# Reading a nanobody interface, mutation by mutation

The starting design is a 120-residue nanobody modelled against a Pseudomonadota protein containing an MJ1316 RNA cyclic group end recognition domain. All structures and binding effects here are predicted, and none has been measured.

Target: MIPIHELLSRIRWDAQLAKSRFVIGYWDRVAGTVLHVDLREISWDADNPTFIDLLDEAGVAHSIPYHRVREVWQDGKLIWQRHPPGDISA

Starting nanobody: EVQLVESGGGLVQPGGSLRLSCAASGFTFSDKAMAWFRQAPGKEREFVAESSARGKPLYGASVVGRFTMSRDDSKNTVYLQMNSLRAEDTAVYYCAAMDSYYKGNEEVYWGQGTLVTVSS

Structure prediction before any mutation:
């Protein structure tokens, strides 16, 4: 499985991949679960390249580090996933 | 008009080194993320590296530790230093640019490519 930063870089840069709909699953410590967001709803800042930025439903901004990304979906198909590194209690 | 022109490709023996350059014009260089991609015959285009003006570079797993991306904003140029080259590094290498900050999708500009051949 390729590193998440390499996958997300491919998705950002490759115009053929940009035609697909991607969904990111990320771990949210406050909710205690994986939350999902469509990539079209996030912001990218290349000066902070290992984070994604999004607004929640209340309009509050969040920066999500890549290491909290657990899943990537392409057109409804899971294409990338990782297990929590030794975090069995959570 | 946005232009990206790669140079520095050529034939090199395994274990050798090359330095690629990508000269950019037609946009504010410090506002762009820059990237290198490569494509070998019969394969999909592969991410190699990316860097913004202030962010640390990111590298593809197949090149990390061997390739170094850098940029010189005074010359509107990015570089790819390729060390410890292997036959599987043979490809056309492309430079790309897009806005450093954007929401959703962003238009990506591409250069014409420069050929690197690693062969004994």

Numbering runs sequentially along each chain, without an antibody scheme. The nanobody's A33, A35, F37, A96, M98 and V108 surround the target's helical W13. CDR2 reaches the same helix through E50 and the target's loop at A46 and D47 through S52 and R54, while CDR3 runs along target residues E41 to A46.

All mutations are in the nanobody. Each variant is compared with the template, the best design so far.

## 1. Positions 97, 101 and 104

What do A97→M, Y101→D and G104→I in CDR3 do together?

The modelled interface deteriorates. I104 trades glycine's backbone hydrogen bond with target I42 for packing against target I11, R12, A18, L39 and I42. However, D101 gives up tyrosine's packing along target S43 to D45, the pose shifts, and S52 loses its loop hydrogen bonds. Position 97 still only grazes target W13.

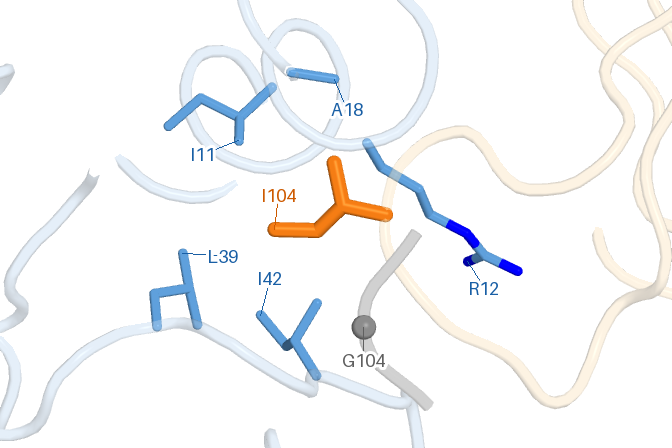
G104→I near target I11, R12, A18, L39 and I42, with the old binder laid onto the new pose, the old side chain gray, the new one orange and target residues blue. Throughout, dashed lines are the polar contacts of just the one model drawn; the text goes by what most predictions agree on, which may be fewer bonds.

## 2. Positions 34, 58 and 102

How does a variant with M34→F, L58→V and Y102→E fare?

It is inferior by the score, and the model cannot place it reliably. In the template, M34 hardly meets the target, L58 rests against target H5 and P49, and Y102 lies against target W44. The loss cannot be assigned to any one mutation.

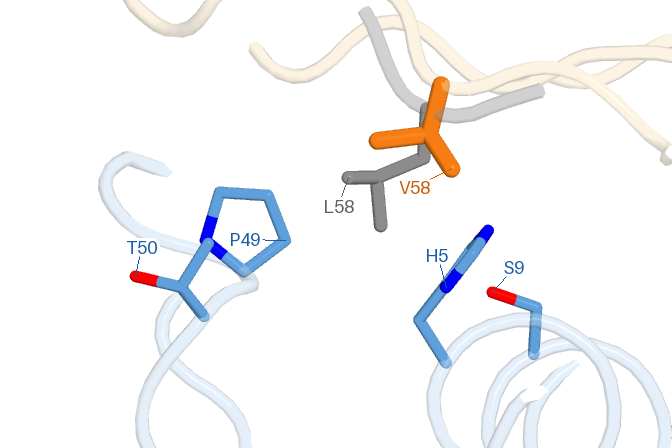
L58→V with target H5, S9, P49 and T50.

## 3. Positions 54, 98 and 102

What follows from R54→K, M98→Q and Y102→S?

The modelled interface improves, and this variant becomes the template. K54 replaces a salt bridge to target D47 with a backbone hydrogen bond. Q98 stays against target W13, and its amide adds a hydrogen bond to the target's R12 backbone. S102 keeps the backbone pairing with target W44 without the ring's packing.

Q98's new bond may help, but these mutations cannot be credited separately. The gain comes despite lost contacts, including G104's bond to target I42.

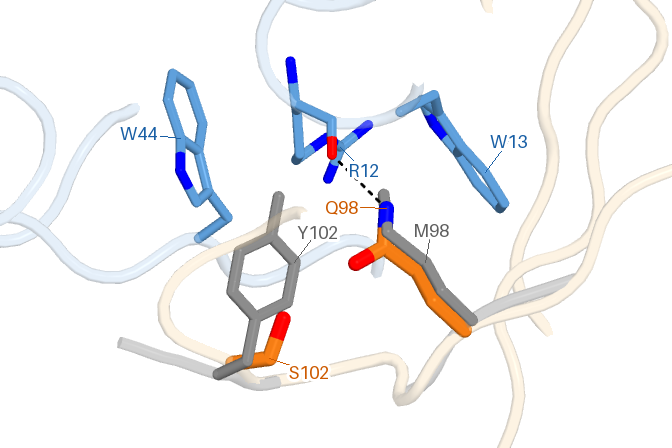
Y102→S and M98→Q with target R12, W13 and W44.

## 4. Positions 35, 98 and 108

What happens with A35→W, Q98→M and V108→D?

The modelled interface deteriorates sharply, leaving no dependable pose. All three positions border target W13 in the template. Tryptophan may crowd that ring, aspartate puts charge beside it, and methionine cannot supply glutamine's side-chain hydrogen bond.

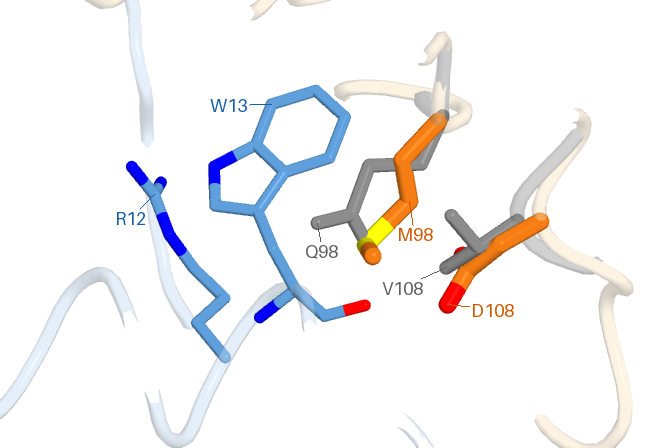
Q98→M and V108→D with target R12 and W13, the variant laid onto the earlier design's pose.

## 5. Position 58

What is the effect of L58→F in CDR2?

This variant is far inferior by the score. Leucine rests against target P49, whereas phenylalanine finds no stable contact. S52's bond to target A46 and A61's contact with target P3 also disappear. The rigid ring probably fits this spot poorly and disturbs nearby contacts.

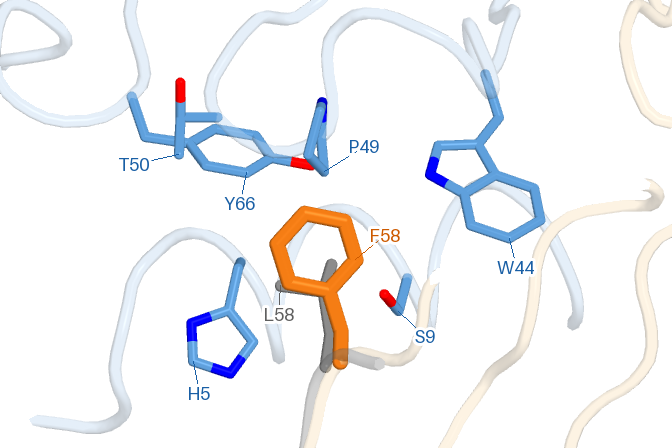
L58→F with target H5, S9, W44, P49, T50 and Y66.

## 6. Position 104

How does G104→L compare with the template?

It is superior by the score and becomes the new template. Glycine only brushes target R12 and W44, while leucine nestles against target I11, L39, R40 and W44. The backbones of D99 and S100 also gain hydrogen bonds to target R12. Leucine appears to fill a largely hydrophobic patch and may steady CDR3.

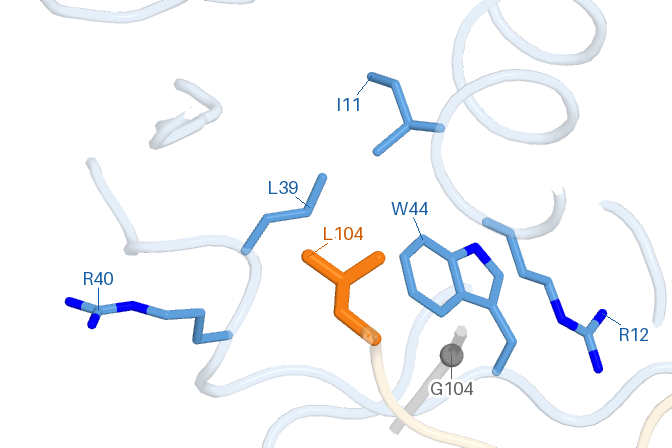
G104→L with target I11, R12, L39, R40 and W44.

## 7. Position 50

What does E50→S do in CDR2?

The modelled interface deteriorates. Glutamate forms a salt bridge with target R12 and hydrogen bonds with target S9 and W13. Serine keeps none of these, and Q98 loses its bond to the target's R12 backbone. The position seems to need glutamate's reach, its charge, or both.

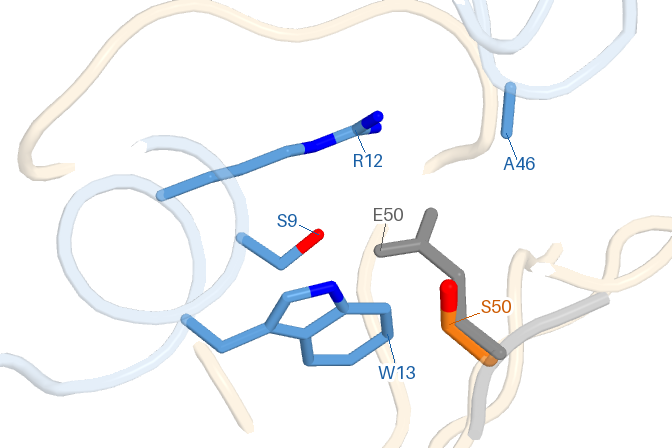
E50→S with target S9, R12, W13 and A46.

## 8. Positions 54, 98 and 101

How do K54→R, Q98→R and Y101→R fare together?

The variant is much inferior by the score. R54 regains its salt bridge to target D47, R101 forms salt bridges with target D45 and D53, and R98 retains the bond to the target's R12 backbone. Yet D99, S100 and S102 lose their hydrogen bonds to that arginine. Extra positive charge near it may unsettle CDR3.

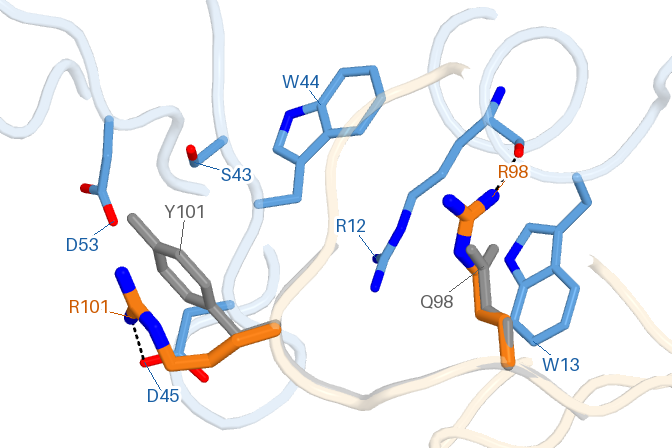
Y101→R and Q98→R with target R12, W13, S43, W44, D45 and D53.

## 9. Position 101

What does Y101→R do alone?

The modelled interface is essentially unchanged by the score, so the template stays. Arginine gains a salt bridge to target D45 but gives up tyrosine's contact with target S43 and W44, and D99 loses its bond to target R12. These effects may cancel. Variant 8's large loss therefore probably involves its other mutations.

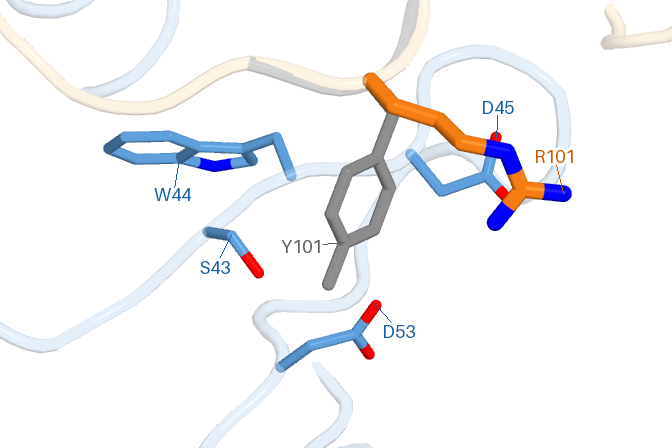
Y101→R with target S43, W44, D45 and D53.

## 10. Positions 98, 103 and 105

What comes of Q98→K, K103→P and N105→G?

The modelled interface deteriorates greatly. K98 still touches target W13 but loses glutamine's bond to target R12, and P103 loses lysine's contact with target S43. G105 gains a backbone bond to target R12, while S52 and K54 lose hydrogen bonds to target D47. Proline and glycine may reshape CDR3, though neither is tested alone.

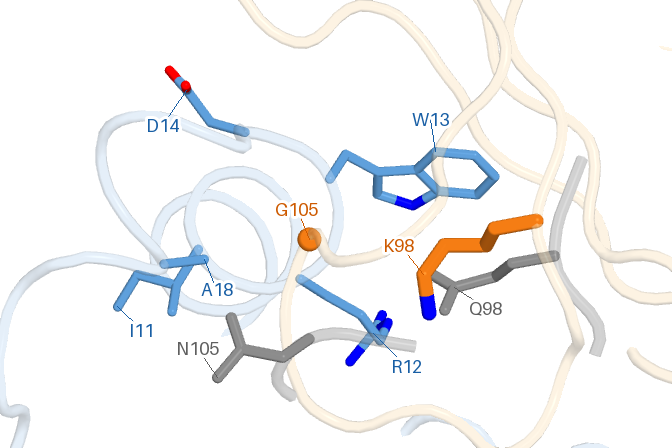
Q98→K and N105→G with target I11, R12, W13, D14 and A18.

## 11. Position 96

How does A96→K, at the base of CDR3, turn out?

It is inferior by the score. Lysine keeps alanine's contact with target W13 and adds a hydrogen bond to that residue's backbone, so the contacts do not explain the loss. Burying a long, charged side chain may cost more than the bond returns.

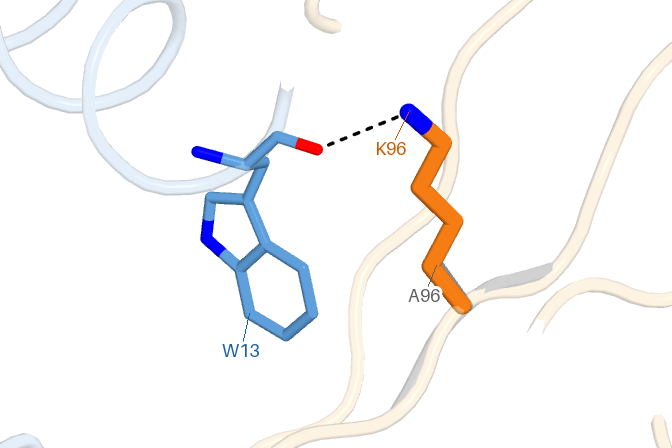
A96→K beside target W13.

## 12. Position 108

What happens with V108→D alone?

The modelled interface deteriorates. Valine lies against target W13, which aspartate scarcely reaches. Q98's bond moves from the backbone of target R12 to its side chain, and K103 and L104 lose contact with target S43 and W44, respectively. A nonpolar neighbour seems to suit W13's ring better.

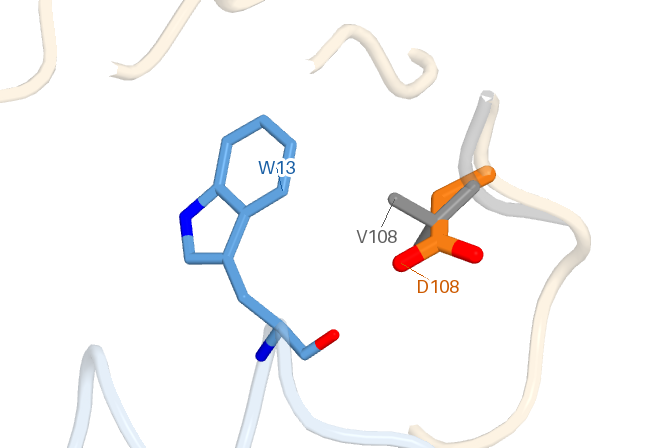
V108→D beside target W13.

## 13. Positions 35, 52 and 59

What do A35→D, S52→W and Y59→H produce?

The variant is far inferior by the score, with no trustworthy placement. In the template, A35 borders target W13, S52 hydrogen-bonds to target A46 and D47, and Y59's backbone bonds to target H5. Charge at 35 or bulk at 52 could be responsible.

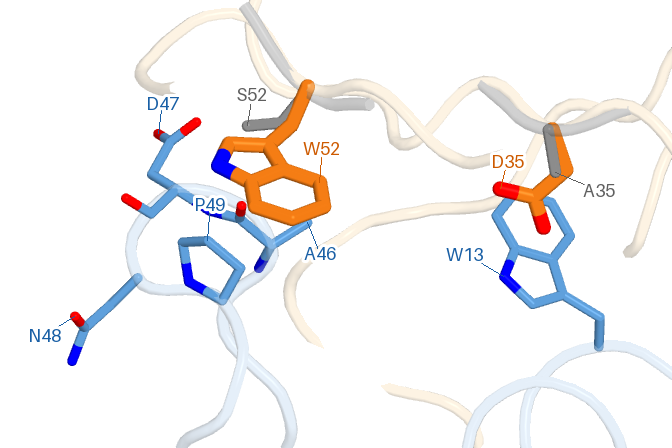
S52→W and A35→D with target W13 and A46 to P49, the variant laid onto the earlier design's pose.

## 14. Positions 59, 97 and 102

What is the result of Y59→N, A97→I and S102→Q?

The modelled interface deteriorates markedly. N59 keeps the backbone bond to target H5, and position 97 remains marginal. Q102 still pairs with the target's W44 backbone but loses serine's bond to target R12. Y101 gains contacts as S52 and K54 lose bonds to target D47, suggesting that the loops rearrange unfavorably.

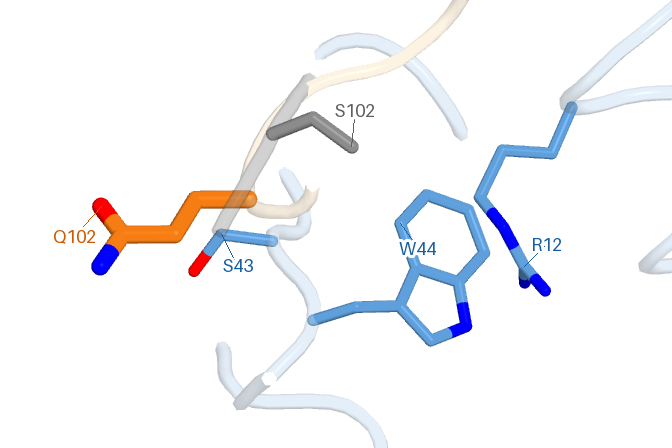
S102→Q with target R12, S43 and W44.

## 15. Positions 33, 35 and 52

How do A33→V, A35→I and S52→Q compare with the template?

Together they are much inferior by the score, and the pose becomes uncertain. Both alanines border target W13, while serine bonds to the target's loop at A46 and D47. Every replacement is larger, so crowding is plausible, though its location is unresolved.

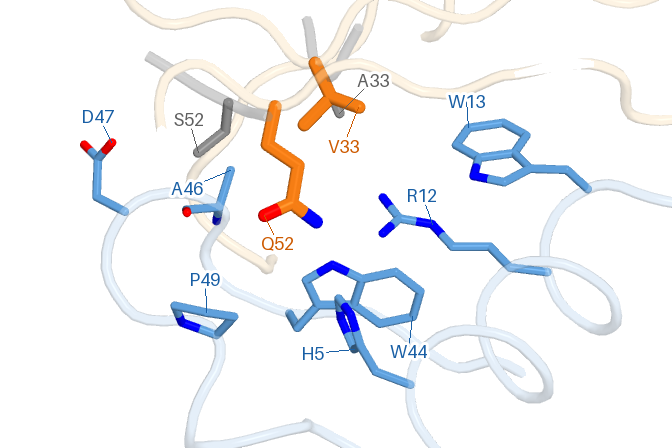
S52→Q and A33→V with target R12, W13, W44, A46 and D47.

## 16. Positions 58, 101 and 104

What follows from L58→E, Y101→E and L104→I?

The modelled interface deteriorates steeply. E58 keeps contact with target P49 but loses target H5 and T50. E101 brings negative charge close to target D45, and I104 reaches target A18 instead of W44. Q98 and D99 also lose bonds to target R12. Charge repulsion and poorer packing may both contribute.

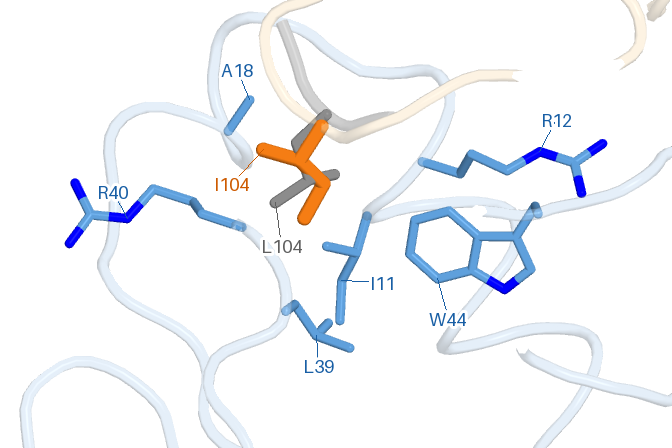
L104→I with target I11, R12, A18, L39, R40 and W44.

## The resulting design

Variant 6 is the best overall, carrying R54→K, M98→Q, Y102→S and G104→L. It is far superior to the start by the score, and its predicted interface is moderately confident.

Final nanobody: EVQLVESGGGLVQPGGSLRLSCAASGFTFSDKAMAWFRQAPGKEREFVAESSAKGKPLYGASVVGRFTMSRDDSKNTVYLQMNSLRAEDTAVYYCAAQDSYSKLNEEVYWGQGTLVTVSS

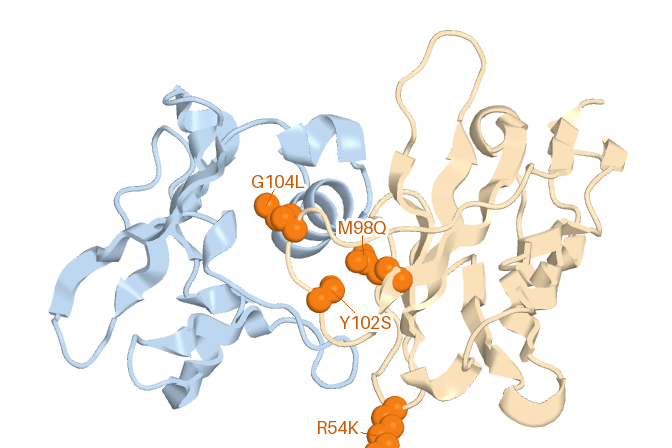
The whole final complex, with the target pale blue, the nanobody pale orange and side chains that differ from the start as orange spheres.

## What this target wants

Around target W13, the predictions favor compact, nonpolar side chains: alanine at nanobody positions 33, 35 and 96, and valine at 108. Around target R12, they favor polar partners, with glutamate at 50 and hydrogen bonds from Q98, S102 and the CDR3 backbone. Leucine suits both 104, against target I11, L39 and W44, and 58, against target P49. A small serine at 52 holds the target's loop at A46 and D47, while 101 accepts tyrosine or arginine. The evidence at 33, 35, 52, 98 and 102 comes only from combined mutations.

The predictions disfavor charge at 96 or 108, phenylalanine at 58 and serine at 50. Less certainly, they argue against bulk at 33, 35 or 52 and acidic residues at 101. They give little reason to add a salt bridge at the expense of the hydrogen bonds around target R12.